The target is the paraneoplastic antigen Ma-like C-terminal domain-containing protein from Trichinella.

Target sequence: MAMLNQIEAFQPEKANDIASAEKKRAILMSVCGPSAYVIIRYLLTPRSINEMTFEEIVSKVKEHFNPAPSEIVFRLRFHTRSQRPNESITEYVAALRNLSENCNFGNTLDDMLRDRLVGGIRDEVIQRGLLAEPNLTFDLAQKMAIAAETAQRNTE

Starting binder sequence: MSEDEEDFIEIFTNGDASNDEVIKQIKIIMSIVKRFRKSFKFRDEIIEKNSDDEESDEEEKEKKKMLRERRKKILDRLELFALFIIVELLEKIQ

Here is the predicted structure of the unmutated complex.
Amino acid sequence: MAMLNQIEAFQPEKANDIASAEKKRAILMSVCGPSAYVIIRYLLTPRSINEMTFEEIVSKVKEHFNPAPSEIVFRLRFHTRSQRPNESITEYVAALRNLSENCNFGNTLDDMLRDRLVGGIRDEVIQRGLLAEPNLTFDLAQKMAIAAETAQRNTE
Amino acid sequence: MSEDEEDFIEIFTNGDASNDEVIKQIKIIMSIVKRFRKSFKFRDEIIEKNSDDEESDEEEKEKKKMLRERRKKILDRLELFALFIIVELLEKIQ
Repeated sequence: MAMLNQIEAFQPEKANDIASAEKKRAILMSVCGPSAYVIIRYLLTPRSINEMTFEEIVSKVKEHFNPAPSEIVFRLRFHTRSQRPNESITEYVAALRNLSENCNFGNTLDDMLRDRLVGGIRDEVIQRGLLAEPNLTFDLAQKMAIAAETAQRNTE
Repeated sequence: MSEDEEDFIEIFTNGDASNDEVIKQIKIIMSIVKRFRKSFKFRDEIIEKNSDDEESDEEEKEKKKMLRERRKKILDRLELFALFIIVELLEKIQ
């Protein structure tokens, strides 16, 4: 909870003011969400964050998580991609599939596509319908969203 | 390819990015993470509201558990991704 408030308060005023390792560590901790903080603490065990320098924390994080640079860019674009105002569900799904080709999601690909589709759908009524489906797959999510989109066009 | 995408690629492959350019990218990543966290919190609220209204048996409990586990998996992947990006950017500050 306090960590999320620190993230919103982060305001880098001068680039050179944050160059020191102590400031870098403080900034990292201020932008971490609850899940990331738990993971960092787990990676550092049995040491605490206060016992480690920024460089030591970086080393531990890199040991655990080491994606290729192009994978990083595509994952960023994938996670930020929402349905655009004049984009059909079919067009949105095609865009998500294209971005996912270089994300290296492996066995989780269908889960990631399903969740991004549900998360990025423009229409909240359609989204709620998808969230209510107990065994939603990516294929089912597509079919349900397309059907709901078609029904809305017919009632305009 | 967008300008922001080219900036990210350059920063990750080039050791000479200015501190100002790195700070700009940190602010972009923080904004993205902030929006995701708000969106995920809102979706949790939708899931909780709908399950209170429809079912009150074992089927509802399993559906609610599955939705929470799905959300947590997505949030964990996002948090790890953001952690790695922020660590990489902060490391480049001279």

Every structure and binding outcome here is a computational prediction, and none has been measured by experiment.

## Design 1: R71W and F81T

Both changes fall in the binder's third helix. Arg71 has no steady contact with the target, while Phe81 rests against target Arg75 and Leu76.

The pair is predicted to strengthen binding and becomes the template. Trp71 lies against target Gly119, Gln127 and Leu131, and Thr81 keeps the old partners while adding His79. A broad indole ring covering previously unused surface is a plausible source of the gain, but neither change is tested alone.

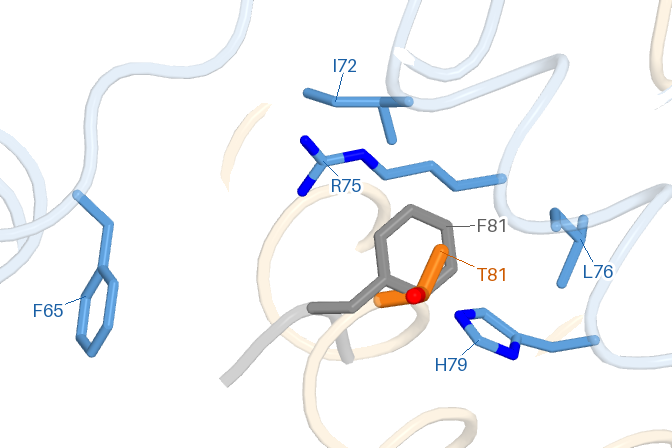
F81T beside target Arg75, Leu76 and His79, with the old side chain in gray, the new one in orange and target residues in blue. Throughout, dashed lines are the polar contacts of just the one model drawn; some don't hold up in repeat predictions, and the text doesn't count them.

## Design 2: N50A and E79K

Binder Asn50, in a loop, only grazes target Arg128. Glu79, in the third helix, sits against target Gly33.

The calculation strongly disfavors this design, and the template stays. The binder can no longer be placed reliably, so there are no new contacts to interpret. Target Gly33 lies just before the start of a helix, where negative charge is often welcome and lysine may fit poorly, though N50A could also be responsible.

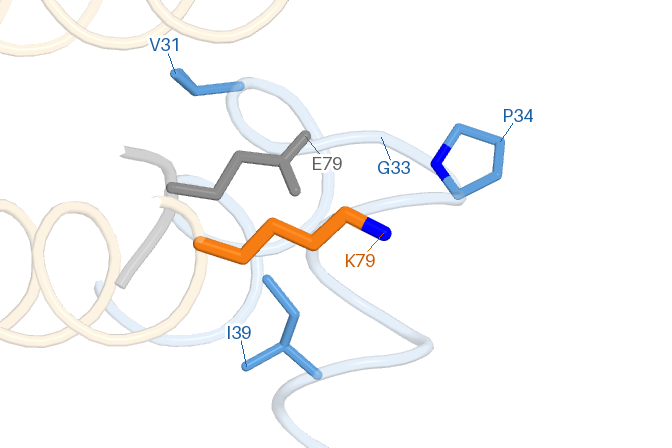
E79K near target Val31, Gly33, Pro34 and Ile39.

## Design 3: E79M and L90F

Binder Glu79 again starts beside target Gly33. Leu90, late in the third helix, nestles among target Lys24, Ile27, Leu28 and Phe54, and makes a backbone hydrogen bond with Lys24.

Predicted binding is much weaker, so both changes are dropped. The binder's position on the target becomes uncertain. Phenylalanine may be too bulky for the leucine's pocket, or losing the acid at 79, as in design 2, may be the problem.

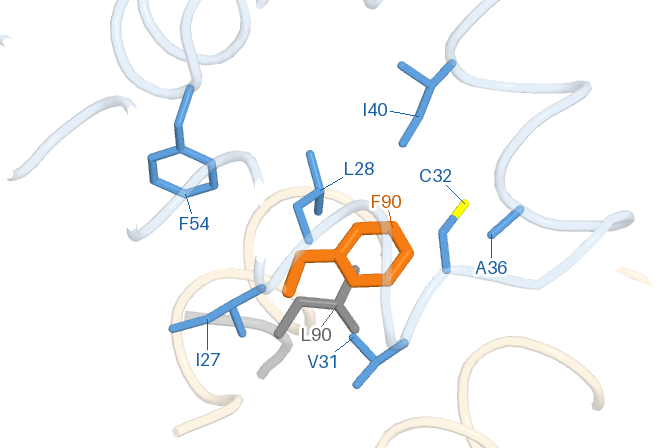
L90F among target Ile27, Leu28, Val31 and Phe54.

## Design 4: N19Y and I85V

Asn19, in the binder's second helix, brushes target Ala15. Ile85, in the third, lies against target Ile72 and Leu76.

This design is predicted to bind far more weakly and is set aside. Tyr19 reaches target Lys23, and Val85 keeps both of the isoleucine's partners. With one carbon fewer, valine may fill this hydrophobic patch less well, but its effect cannot be separated from the tyrosine's.

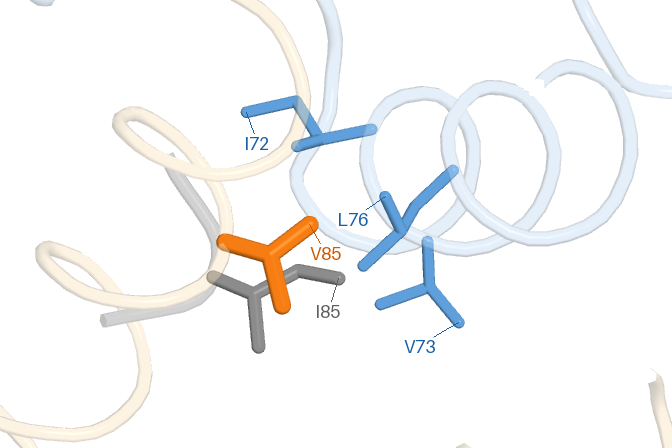
I85V facing target Ile72, Val73 and Leu76.

## Design 5: R77A

Arg77, in the binder's third helix, touches target His79, Met112 and Asp115. It forms a salt bridge with Asp115 but also sits near the like charge of target Arg114.

The change is favored by the calculation, and this design becomes the template. Ala77 touches only His79. Repulsion from Arg114 and the cost of confining a long, charged side chain probably outweigh the salt bridge, and alanine suits a helix well. Removing contacts can therefore improve a prediction.

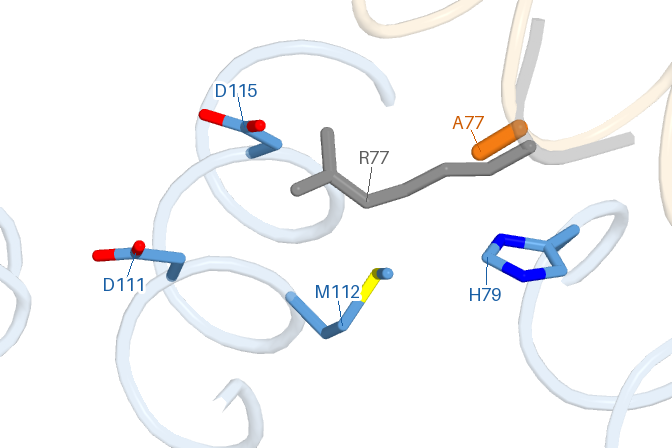
R77A near target His79, Asp111, Met112 and Asp115.

## Design 6: D76N and A77E

In the binder's third helix, Asp76 hydrogen-bonds to target Ser35, and its neighbor Ala77 touches target His79.

Together the changes are predicted to weaken binding greatly, and neither is kept. Asn76 preserves the hydrogen bond, while Glu77 reaches target Met112 as well as His79. Glutamate may be unwelcome so near target Asp115, and it restores a long, charged side chain where alanine fares better. The lost charge at 76 could matter too.

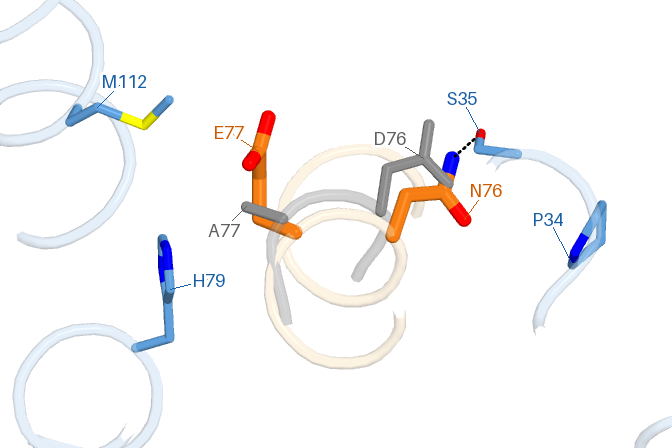
D76N and A77E with target Pro34, Ser35, His79 and Met112.

## Design 7: I85W

Binder Ile85, which meets target Ile72 and Leu76, is now changed on its own.

The calculation disfavors tryptophan by a wide margin, so isoleucine stays. Trp85 has the same partners, while binder Phe36 loses touch with target Thr80. The large ring may push nearby parts of the interface out of place. Taken with design 4, this suggests a site that suits isoleucine's size.

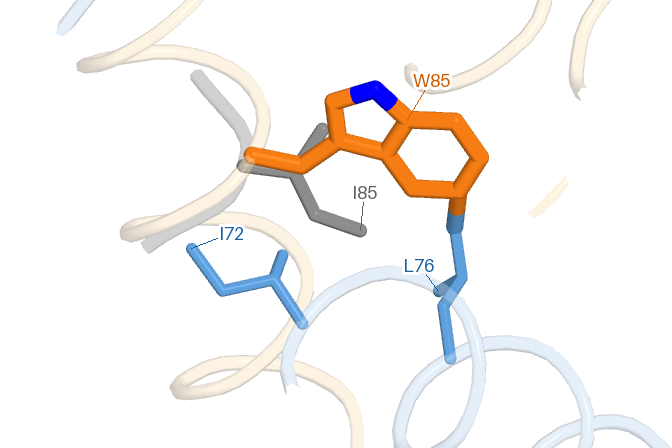
I85W against target Ile72 and Leu76.

## Design 8: I46K

Ile46, in the binder's second helix, makes no lasting contact with the target in the template.

Predicted binding is essentially unchanged, and the template keeps isoleucine. Lys46 forms a salt bridge with target Glu124, and another appears between binder Lys73 and target Asp115. Such pairs often gain little when exposed, because water already solvates both charges well, which may explain the result.

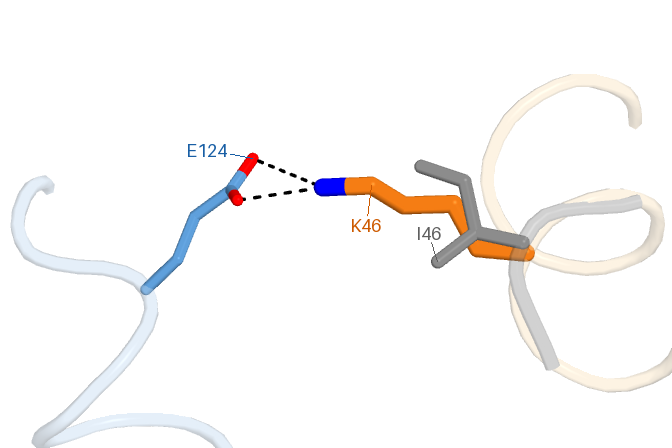
I46K beside target Glu124.

## Design 9: L90I

Binder Leu90, in its pocket of target Lys24, Ile27, Leu28 and Phe54, is exchanged for its isomer.

The design is predicted to bind about as tightly as the template, which stays in place. Ile90 touches the same residues, although the backbone hydrogen bond to target Lys24 disappears and the binder shifts on the target. The pocket seems to accept either branched side chain of this size.

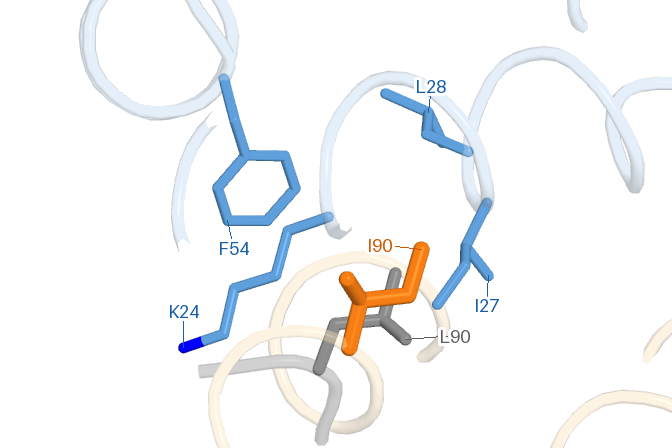
L90I among target Lys24, Ile27, Leu28 and Phe54.

## Design 10: V33W and R70L

Val33, in the binder's second helix, skims target Val31. Arg70, in the third, lies against target Leu131 and Leu136 and hydrogen-bonds to the backbone of Glu133.

These changes are predicted to weaken binding and are not adopted. Trp33 only brushes target Met3 and Val31, while Leu70 settles against Asp115, Val118 and Leu131. Leucine's side chain cannot replace arginine's hydrogen bond, a likely cost. Binder Arg37 also loses its bonds to the target backbone, so the cause is uncertain.

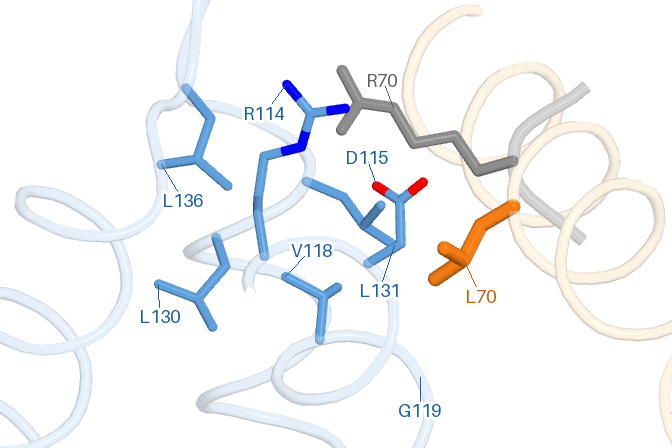
R70L near target Asp115, Val118, Leu131 and Leu136.

## Design 11: I29Y and L90M

Ile29, in the binder's second helix, has only marginal contact with target Leu76. Binder Leu90 fills the pocket lined by target Ile27, Leu28 and Phe54.

The pair is heavily disfavored by the calculation and is discarded. No dependable arrangement of the complex emerges. Flexible, unbranched methionine may fit the pocket less snugly, or tyrosine may crowd the region near target Leu76.

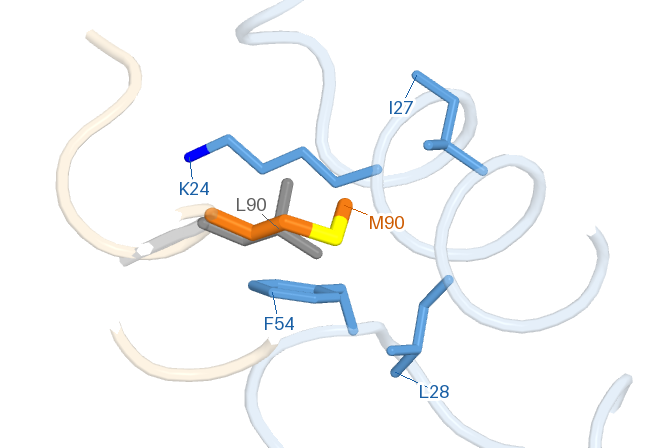
L90M with target Lys24, Ile27, Leu28 and Phe54.

## Design 12: R70V and L90H

These changes affect widely separated sites on the binder's third helix: Arg70, bonded to the backbone of target Glu133, and Leu90, beside target Ile27, Leu28 and Phe54.

Binding is predicted to be far weaker, and the template stands. The binder again lacks a reliable position. Valine gives up a hydrogen bond donor and histidine brings a polar ring to a largely nonpolar pocket, so either could account for the loss.

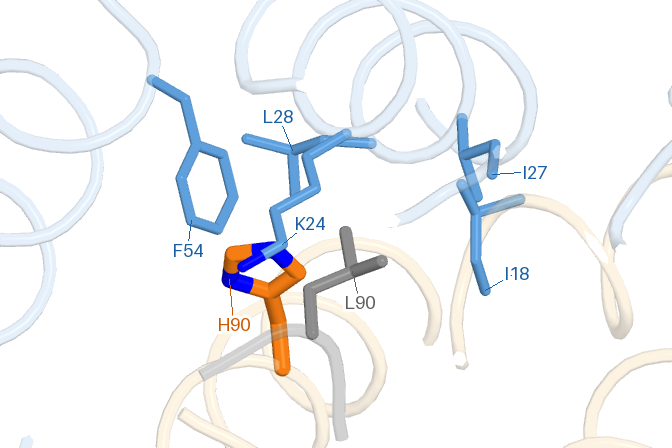
L90H laid onto the earlier design's pose, with target Lys24, Ile27, Leu28 and Phe54.

## Design 13: I32V and I86W

Ile32, in the binder's second helix, lightly touches target Thr80. Ile86, in the third, rests on target Leu28 and Val31.

This design is predicted to bind more tightly and becomes the template. Val32 still only grazes Thr80, and Trp86 contacts Val31 but no longer Leu28. Binder Met30 also meets target Val31, and binder Ile74 meets target Gly119, though some hydrogen bonds are lost elsewhere. Better hydrophobic burial around Val31 may help, but the contacts do not clearly explain the gain or assign it to either change.

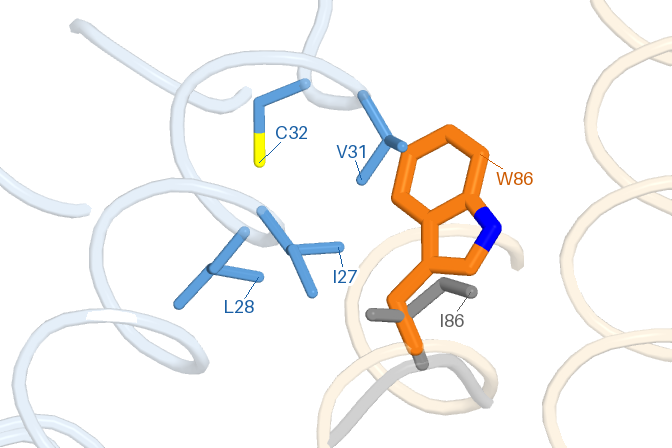
I86W near target Ile27, Leu28, Val31 and Cys32.

## Design 14: K72Q and Q94N

Lys72, in the binder's third helix, just reaches target Ser35. Gln94, the binder's last residue, has no stable partner on the target.

The calculation disfavors the pair, leaving the template as it is. Gln72 hydrogen-bonds to Ser35, and Asn94 brushes target Ala19. The contacts offer no explanation for the decline, and they show that an added hydrogen bond does not guarantee a better prediction.

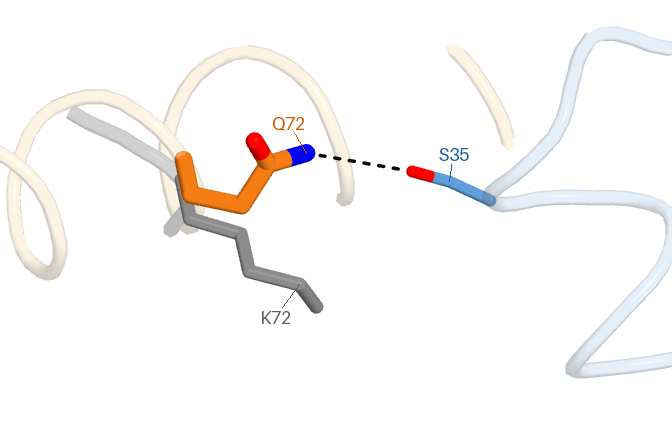
K72Q beside target Ser35.

## Design 15: F12I and L90A

Phe12, in the binder's first helix, covers target Pro69, Ile72 and Val73. Binder Leu90 sits against target Ile27, Leu28 and Phe54.

Predicted binding weakens sharply, and both changes are rejected. How the binder sits is now unclear. Each change shrinks a well-seated hydrophobic side chain and probably leaves target surface uncovered, though their shares of the loss are unknown.

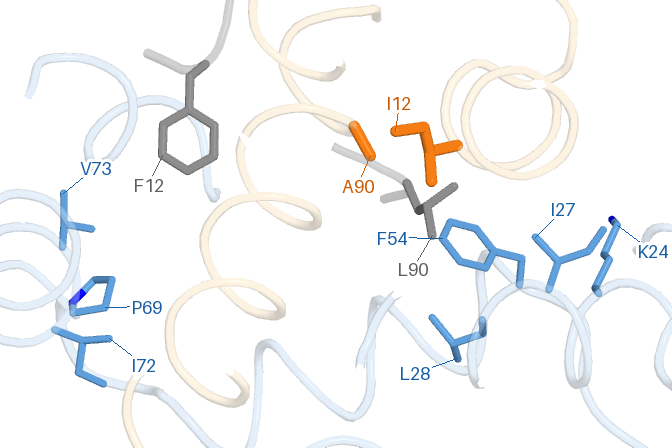
L90A with target Ile27, Leu28 and Phe54, and F12I with target Pro69, Ile72 and Val73.

## Design 16: F84W and V87I

These residues lie a turn apart in the binder's third helix. Phe84 meets target Phe65, Pro67 and Ile72, and Val87 meets target Val58.

The design is predicted to bind more weakly, so the template is retained. Both new residues keep the old partners and add target Val61, and Ile87 also reaches Leu28. Enlarging two neighbors may overfill a groove that is already well occupied.

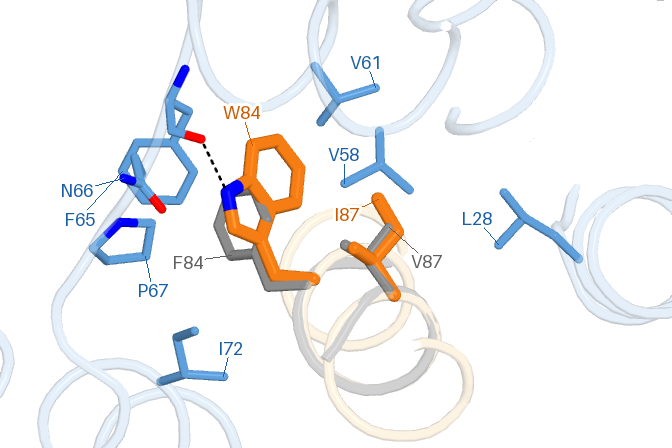
F84W and V87I with target Leu28, Val58, Val61, Phe65, Pro67 and Ile72.

## Design 17: M30F and L78Y

Met30, in the binder's second helix, touches target Val31. Leu78, in the third, touches target His79.

The two aromatic replacements are predicted to weaken binding and are not carried forward. Phe30 extends to target Leu4 and Ile7, while Tyr78 stays against His79. Farther away, binder Arg70 loses its hydrogen bonds to the backbone of target Leu130 and Leu131 and approaches the like charge of Arg114. That disturbance may outweigh the added hydrophobic contact.

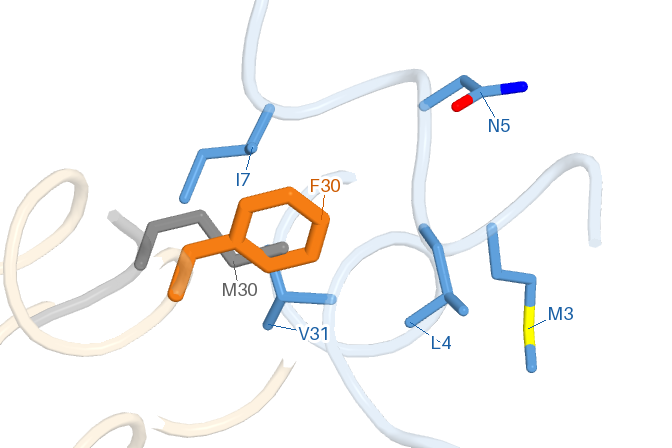
M30F near target Met3, Leu4, Ile7 and Val31.

## Design 18: R70N and D76L

In the template, binder Arg70 hydrogen-bonds to the backbone of target Leu130, Leu131, Glu133 and Pro134, where a helix gives way to a loop. Binder Asp76 hydrogen-bonds to target Ser35.

This design is predicted to bind much more weakly and is dropped. Asn70 only grazes target Asp115, and Leu76 of the binder scarcely reaches Ser35. Asparagine appears too short to reach the backbone carbonyls, and leucine's side chain cannot hydrogen-bond, so both losses may contribute.

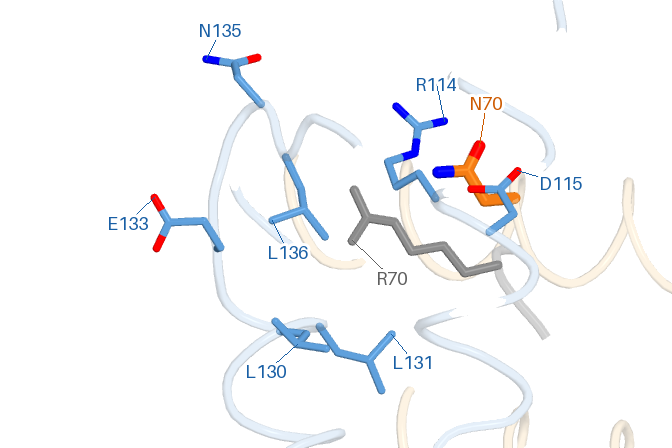
R70N near target Asp115, Leu130, Leu131 and Glu133.

## What the predictions favor

The best design overall is design 13, carrying I32V, R71W, R77A, F81T and I86W. It is predicted to bind far more tightly than the starting binder, with a confidently modeled interface.

Final binder sequence: MSEDEEDFIEIFTNGDASNDEVIKQIKIIMSVVKRFRKSFKFRDEIIEKNSDDEESDEEEKEKKKMLRERWKKILDALELTALFIWVELLEKIQ

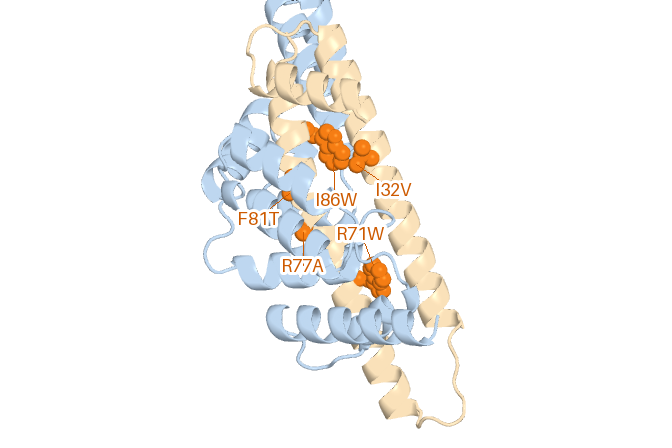
The final complex, with the target in pale blue, the binder in pale orange and side chains that differ from the start as orange spheres.

The binder's third helix carries most of the interface, and the predictions favor hydrophobic side chains matched to the available space. Position 90 suits leucine or isoleucine against target Ile27, Leu28 and Phe54. Binder Phe84 and Ile85, joined by Phe12 from the first helix, cover the patch around target Ile72, while binder Val87 meets target Val58. Tryptophan appears in favored pairs at 71, by target Gln127 and Leu131, and at 86, by target Val31. Smaller residues serve near target His79: alanine at 77 and, with less direct evidence, threonine at 81.

Among the binder's polar residues, the predictions favor keeping Arg70 for the target backbone from Leu130 to Pro134, Asp76 for target Ser35, and Glu79 near target Gly33. Every design replacing one of them fares worse, though always alongside a second change. Binder Glu88 and Glu91 pair with target Lys62 in the final model but are never varied.

The clearest things to avoid are tryptophan at 85 and arginine at 77. Paired changes also caution against glutamate at 77, enlarging 84 and 87 together, and aromatic, polar, unbranched or tiny residues at 90. On this target, the calculation seems to reward fit more than extra bulk or additional salt bridges.